# Designing an antibody Fv against an Arthrobacter acylphosphatase

Target acylphosphatase: MAGHDGSASDSVRLDARVFGVVQGVGFRFWTMGKAEELGLTGEVKNLDDGSVAVVAEGPEPQVRDLLDWLNSGRTPGRVERVDNELSAAEGRFRGFNAR

Starting Fv: VH: EVQLQQSGPELVKPGASVKMSCKASGYTFTLYIIHWVKQKPGQGLEWIGYILPSNDYTKYNEKFKGKATLTSDKSSSTAYMELSSLTSEDSAVYYCARHDDDEYWGQGTLVTVSA VL: DIVMTQSPATLSVTPGDRVSLSCRASQSISYFLHWYRQKSHESPRLLIKYISERESGIPSRFSGSGSGSDFTLSINSVEPEDVGVYYCQNIYRFRFTFGSGTKLEIK

Co-folded model of the target and the binder:
Amino acid sequence: MAGHDGSASDSVRLDARVFGVVQGVGFRFWTMGKAEELGLTGEVKNLDDGSVAVVAEGPEPQVRDLLDWLNSGRTPGRVERVDNELSAAEGRFRGFNAR
Amino acid sequence: EVQLQQSGPELVKPGASVKMSCKASGYTFTLYIIHWVKQKPGQGLEWIGYILPSNDYTKYNEKFKGKATLTSDKSSSTAYMELSSLTSEDSAVYYCARHDDDEYWGQGTLVTVSA
Amino acid sequence: DIVMTQSPATLSVTPGDRVSLSCRASQSISYFLHWYRQKSHESPRLLIKYISERESGIPSRFSGSGSGSDFTLSINSVEPEDVGVYYCQNIYRFRFTFGSGTKLEIK
Repeated sequence: MAGHDGSASDSVRLDARVFGVVQGVGFRFWTMGKAEELGLTGEVKNLDDGSVAVVAEGPEPQVRDLLDWLNSGRTPGRVERVDNELSAAEGRFRGFNAR
Repeated sequence: EVQLQQSGPELVKPGASVKMSCKASGYTFTLYIIHWVKQKPGQGLEWIGYILPSNDYTKYNEKFKGKATLTSDKSSSTAYMELSSLTSEDSAVYYCARHDDDEYWGQGTLVTVSA
Repeated sequence: DIVMTQSPATLSVTPGDRVSLSCRASQSISYFLHWYRQKSHESPRLLIKYISERESGIPSRFSGSGSGSDFTLSINSVEPEDVGVYYCQNIYRFRFTFGSGTKLEIK
């Protein structure tokens, strides 16, 4: 089930910041793939300090699965820390994009 | 400077197993996913699966589950693929590749299955 | 699963010709499409990533276009060293499927 088919009031938003060796290793590609698998909308972006920002919206179980995956050791690179916050979804994304 | 050096050709009998290697150099082995690709003579490319060497996490094309097994050895920076229960359909060149922001391929390992 | 269909299967041309190679996905793969060339007895070589991003060292005569499920590799003036088999590759959602290939030959 795709997360963007649900009610915005039932959806959550993950704002995550991923630190480590996470740029230049395929990390954004794999994050997009995982988010699409889970039916989530949002985006993944390389930041100037070498970290990666991940925003994901959808049903809370799938959003938490993405967060778990970011911490799982199943990503390319080396994830050292994931700072994150969950909030109510804003409903502003139409897919999952890399920037 | 980045290189993926694959083991030499194999001539094997039906029913046997074969294990080939892909030695990486010029980069930090554990940071990058290694893919394996099959190419039968005169045919196209077929993705087998990938491995993440940091913890040996793997994912396989469903067609190759039970046929191919991917492993790695961090201390030698080497990825391995084992093919089991060989038949003539397994005769092919097998490539390892690093597919990320950049693209690197090994030179291929020819496997010939012959009675 | 996503099927990648390439056409034509074989293309015989004269040096200097402009050519277009077609790749069609059975469903949308967004922009997750790469192009490779494989010369005889060599490993595949990435030419273009994400539809249109030319790899370092690839001549400007190669370009890619398309979106969603229809993609084209163009060579605006074919040279003899361009002989080989060209593959498109879908990389969407960890489904790394190659097209059937287009063989480019020089007359």

The site centres on a target helix that presents hydrophobic F29, W30 and M32, followed by G33, K34 and the acidic pair E36 and E37. Beside it lie two target loops, G24 to G26 and G73 to G77. In the starting design, the heavy chain covers these loops and W30, while the light chain lies along the helix.

Binder residues are labelled heavy or light, and numbering is sequential along each chain. The parent is the best design so far. Every structure and binding outcome here is computed by a predictive model, and none is measured.

## Trial 1: heavy L52S, light F94E

Heavy L52S with light F94E comes out far behind the starting design in the prediction. In the parent, heavy L52 rests against target R74, and light F94 covers target W30, G33 and K34. The variant has no reliable pose. Replacing two hydrophobic side chains with polar ones plausibly costs packing, but their effects cannot be separated.

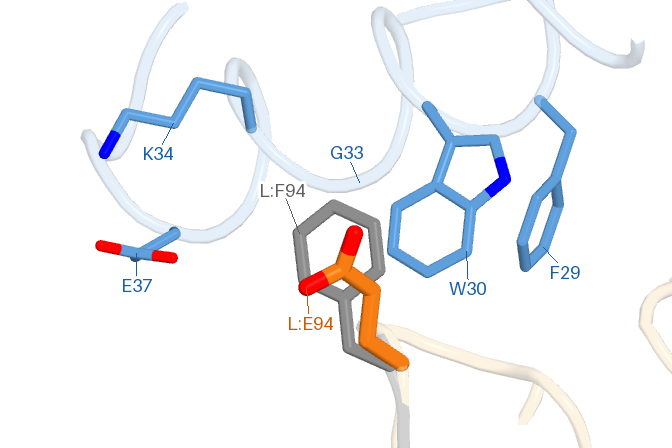
Light F94E, laid onto the parent's pose near target W30, G33 and K34, with the old side chain gray, the new one orange and target residues blue. Throughout, dashed lines are the polar contacts of just the one model drawn; only those that persist from model to model count as bonds in the text.

## Trial 2: heavy H35N, light F32R, light F94M

Together, heavy H35N, light F32R and light F94M are predicted to boost binding. In CDR-L1, light F32 lies against target F29 and M32. Arginine keeps the M32 contact, hydrogen-bonds to the F29 backbone and forms a salt bridge with target E36, a good match for a hydrophobic patch with an acidic edge. Light M94 covers the same residues as the phenylalanine, and heavy 35 only grazes target W30 either way.

Elsewhere, heavy D101 trades target G24 for a salt bridge with target R28, heavy K59 pairs with target E37, and heavy L31 reaches target V25. No single change can take the credit, and all three carry forward.

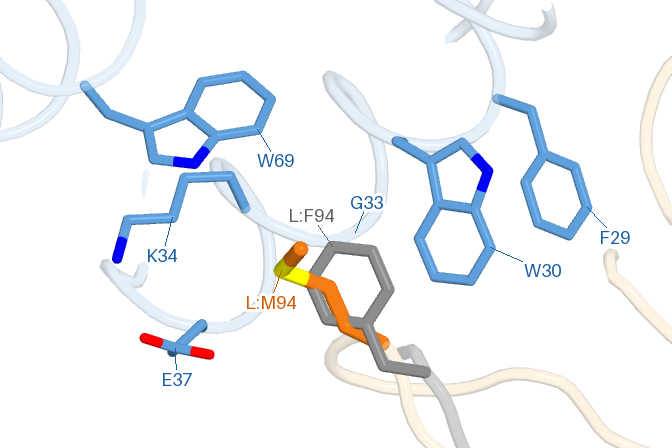
Light F94M beside target W30, G33 and K34.

## Trial 3: light R32T

Light R32T falls behind the parent in the prediction. Threonine only brushes target E36, losing the salt bridge and the contacts with target F29 and M32. Light Y92 also stops packing against E36. The short, neutral side chain appears to lack the reach and charge that suit this position.

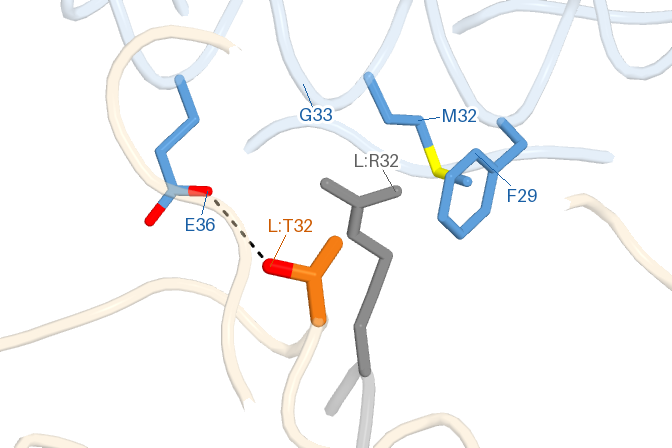
Light R32T with target F29, M32 and E36.

## Trial 4: heavy L52Y, light R32F

Pairing heavy L52Y with light R32F is predicted to diminish binding sharply. The parent's heavy L52 fits against target R74 and T75, while light R32 pairs with target E36. The variant cannot be placed with confidence. Phenylalanine cannot form the salt bridge, and tyrosine may crowd the target loop, though neither explanation is tested alone.

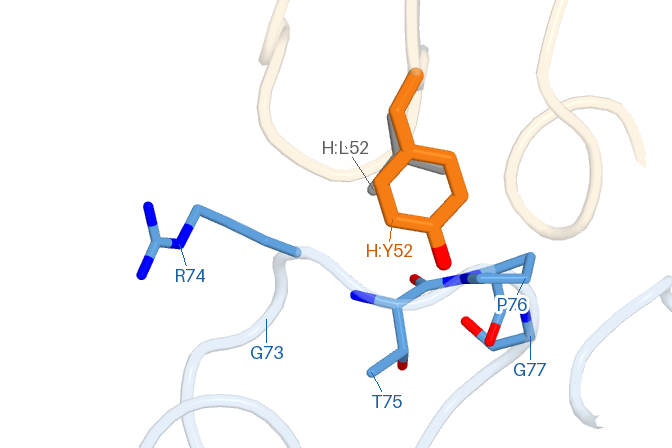
Heavy L52Y, laid onto the parent's pose beside target G73 to G77.

## Trial 5: heavy L31A, I33P and N55R

With heavy L31A, I33P and N55R, the design lands far behind in the prediction. In the parent, heavy L31 contacts target V21, V25 and G77 and shares a backbone hydrogen bond with G77. Heavy I33 meets target W30 and P76, and heavy N55 bonds to the backbone of target G73.

No dependable pose emerges for the variant. Alanine may remove packing, proline may distort CDR-H1, and arginine may be too long for the asparagine's bond.

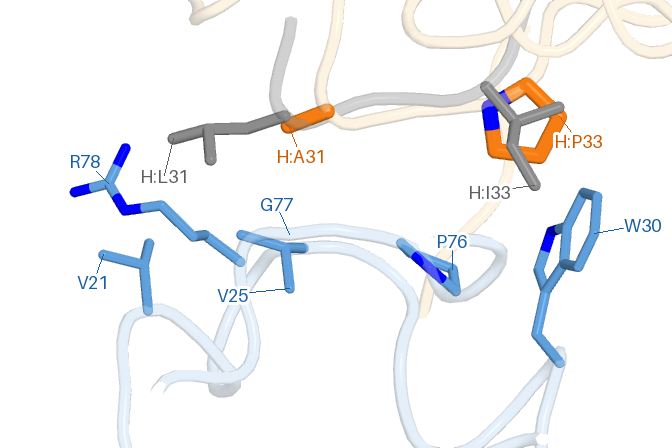
Heavy L31A and I33P near target V21, V25, W30, P76 and G77.

## Trial 6: light Y31I and R32F

Light Y31I plus light R32F is predicted to diminish binding. Light Y31 hydrogen-bonds to the backbone of target A98, whereas isoleucine has no polar side-chain group and finds no lasting contact. Light F32 still touches target M32 but gives up the arginine's bonds to target F29 and E36. Light R93 gains a hydrogen bond to the E36 backbone, which apparently does not make up the difference.

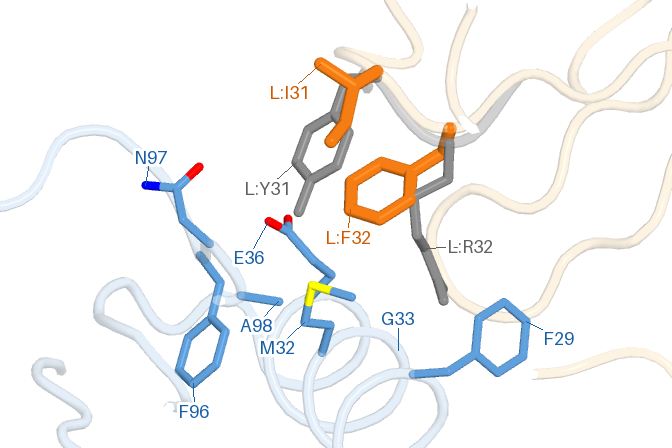
Light R32F and Y31I with target F29, M32, E36 and A98.

## Trial 7: heavy K59R, light I91V

Heavy K59R with light I91V comes out ahead in the prediction. Heavy R59 keeps the salt bridge to target E37, although it also sits near the like charge of target K34. Light V91 contacts target F29 as the isoleucine does. Both changes preserve side-chain character, and the contacts do not explain the gain. The pair joins the parent.

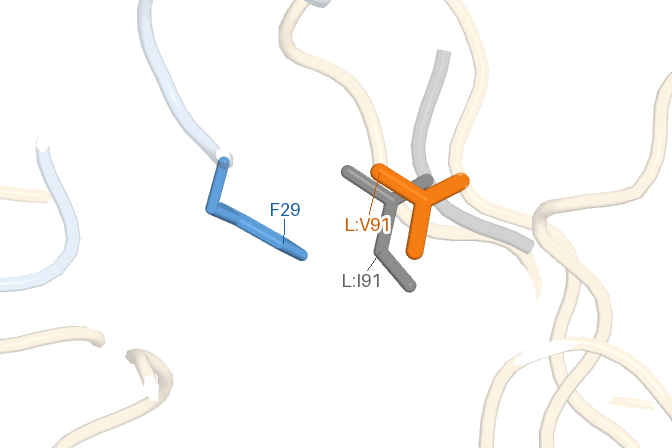
Light I91V next to target F29.

## Trial 8: heavy N55T, heavy Y57K, light Y31L

Heavy N55T, heavy Y57K and light Y31L leave the design far behind in the prediction. Heavy T55 touches target G73 without the asparagine's hydrogen bond. Heavy K57 lies against target R74, as the tyrosine does, but brings positive charges together. Light L31 loses the bond to the backbone of target A98 and now only skims target N97. Lost hydrogen bonds and repulsion could both contribute.

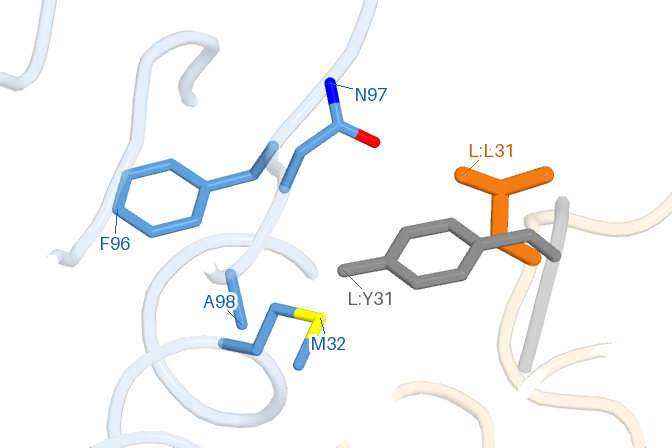
Light Y31L near target M32, N97 and A98.

## Trial 9: heavy Y32K, Y57E and R59D

The combination of heavy Y32K, Y57E and R59D is predicted to diminish binding greatly. In the parent, heavy Y32 bonds to the backbone of target G24 and leans on target V25, heavy Y57 meets target R74, and heavy R59 pairs with target E37. The variant's placement is uncertain. Losing two aromatic rings and putting an acid opposite E37 are plausible causes.

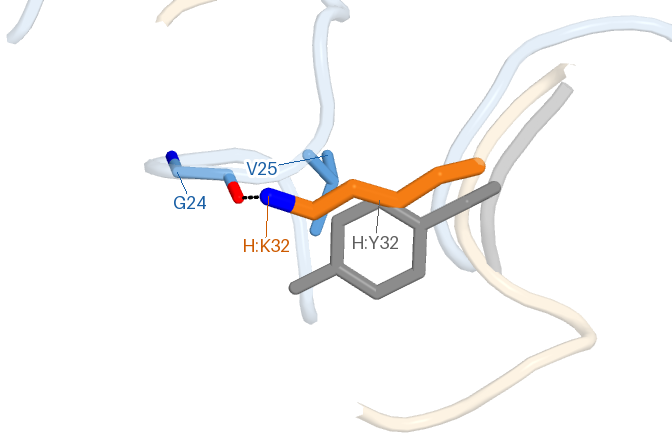
Heavy Y32K beside target G24 and V25.

## Trial 10: light Y50P

Light Y50P, in CDR-L2, is predicted to boost binding. The tyrosine makes only glancing contact with target F29 and M32, and proline has no stable contact at all. Nearby, heavy H99 settles against F29 and light R32 packs against target E36. Heavy R59 is no longer close to target K34, and light Y31 lets go of target N97 and A98.

The benefit therefore seems indirect, perhaps because removing a bulky ring lets the Fv sit differently on the helix. The change carries forward.

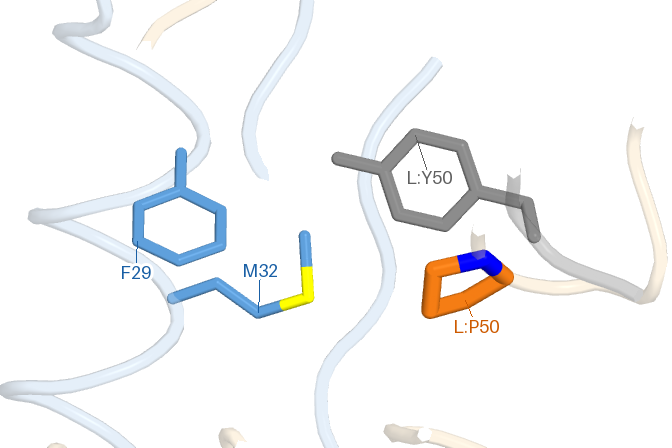
Light Y50P with target F29 and M32.

## Trial 11: light R32F and Y92K

Light R32F with light Y92K ends up far behind in the prediction. Light F32 touches target E36 but loses the salt bridge and the contact with target M32. Light K92 keeps the tyrosine's contact with E36 and adds its own salt bridge. Meanwhile, light R93 loses a backbone hydrogen bond to E36, and light H34 gains contact with target F29. Supplying a positive charge from light 92 apparently cannot stand in for the parent's arrangement.

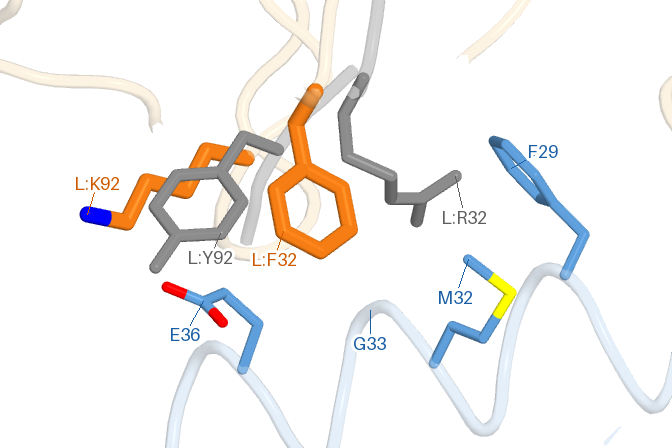
Light R32F and Y92K near target M32 and E36.

## Trial 12: heavy L52I, light I51L

Heavy L52I and light I51L come out about level with the parent in the prediction. Heavy I52 keeps contact with target R74 but loses T75, and neither residue at light 51 steadily touches the target. Light H34 replaces heavy H99 against target F29. A similar aliphatic side chain seems tolerated at heavy 52, but the parent stays unchanged.

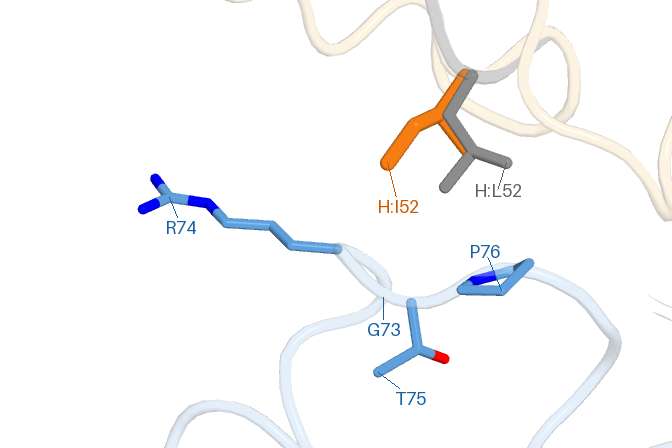
Heavy L52I beside target R74 and T75.

## Trial 13: heavy Y32P, light F96M

Combining heavy Y32P and light F96M is predicted to diminish binding. Heavy P32 loses the hydrogen bond to target G24 and scarcely reaches target V25 and P76. Light F96 sits against target F29 and W30, whereas methionine only grazes W30. New contacts from heavy D100 to target G26 and F29 seem insufficient to replace the two rings.

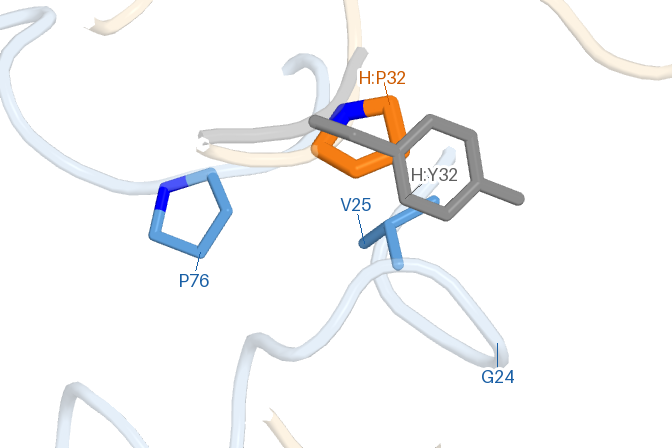
Heavy Y32P with target G24, V25 and P76.

## Trial 14: heavy Y32D

On its own, heavy Y32D comes out behind in the prediction. Aspartate loses the bond to the backbone of target G24 and most of the contact with target V25, although light Y31 picks up target M32. Tyrosine probably suits this spot because it offers both a ring for packing and a hydrogen-bonding group with long reach.

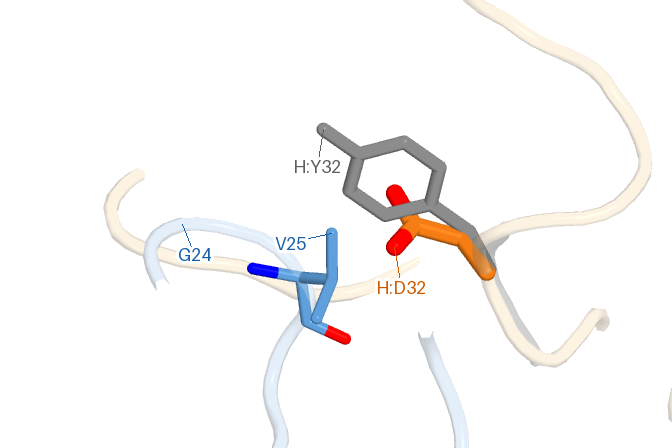
Heavy Y32D near target G24 and V25.

## Trial 15: light R32G

Light R32G is predicted to diminish binding. Without a side chain, this position loses its packing against target M32 and E36, along with the salt bridge. Heavy H99 also leaves target F29, while light R93 gains a bond to the backbone of target E37. As with threonine, the result suggests that arginine's length and charge matter here.

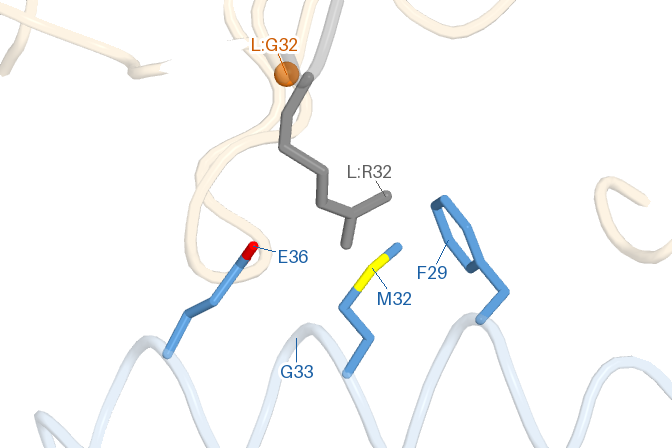
Light R32G with target F29, M32 and E36.

## The best design and what the target wants

The best design comes from trial 10 and is far ahead of the start in the prediction, with a confidently modelled interface. It carries heavy H35N and K59R, and light F32R, Y50P, I91V and F94M.

Final Fv: VH: EVQLQQSGPELVKPGASVKMSCKASGYTFTLYIINWVKQKPGQGLEWIGYILPSNDYTRYNEKFKGKATLTSDKSSSTAYMELSSLTSEDSAVYYCARHDDDEYWGQGTLVTVSA VL: DIVMTQSPATLSVTPGDRVSLSCRASQSISYRLHWYRQKSHESPRLLIKPISERESGIPSRFSGSGSGSDFTLSINSVEPEDVGVYYCQNVYRMRFTFGSGTKLEIK

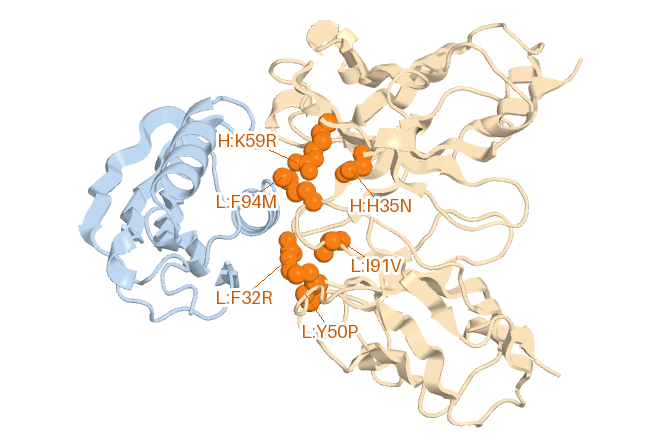
The whole final complex, with the target pale blue, the binder pale orange and side chains that differ from the start as orange spheres.

The predictions favor long, positive side chains facing the acidic end of the target helix. The clearest case is arginine at light 32, which lies across target M32 and pairs with E36. Heavy R59 likewise pairs with target E37, though its effect is never isolated. Around target F29, W30 and G33, the favored surface is largely hydrophobic, formed by heavy I33 and Y50 and light V91, M94 and F96. At light 50, proline is preferred to tyrosine despite making no steady contact.

Along the target loops, the predictions favor packing combined with hydrogen bonds to the backbone. Tyrosine at heavy 32 has direct support. Combined changes also suggest keeping leucine at heavy 31, leucine or isoleucine at heavy 52, asparagine at heavy 55 and tyrosine at heavy 57.

The predictions argue against shortening light R32 or reverting it to phenylalanine, and against replacing the contacting aromatic rings with charged side chains. More tentatively, they disfavor a positive charge at heavy 57 beside target R74 and an acid at heavy 59 beside target E37.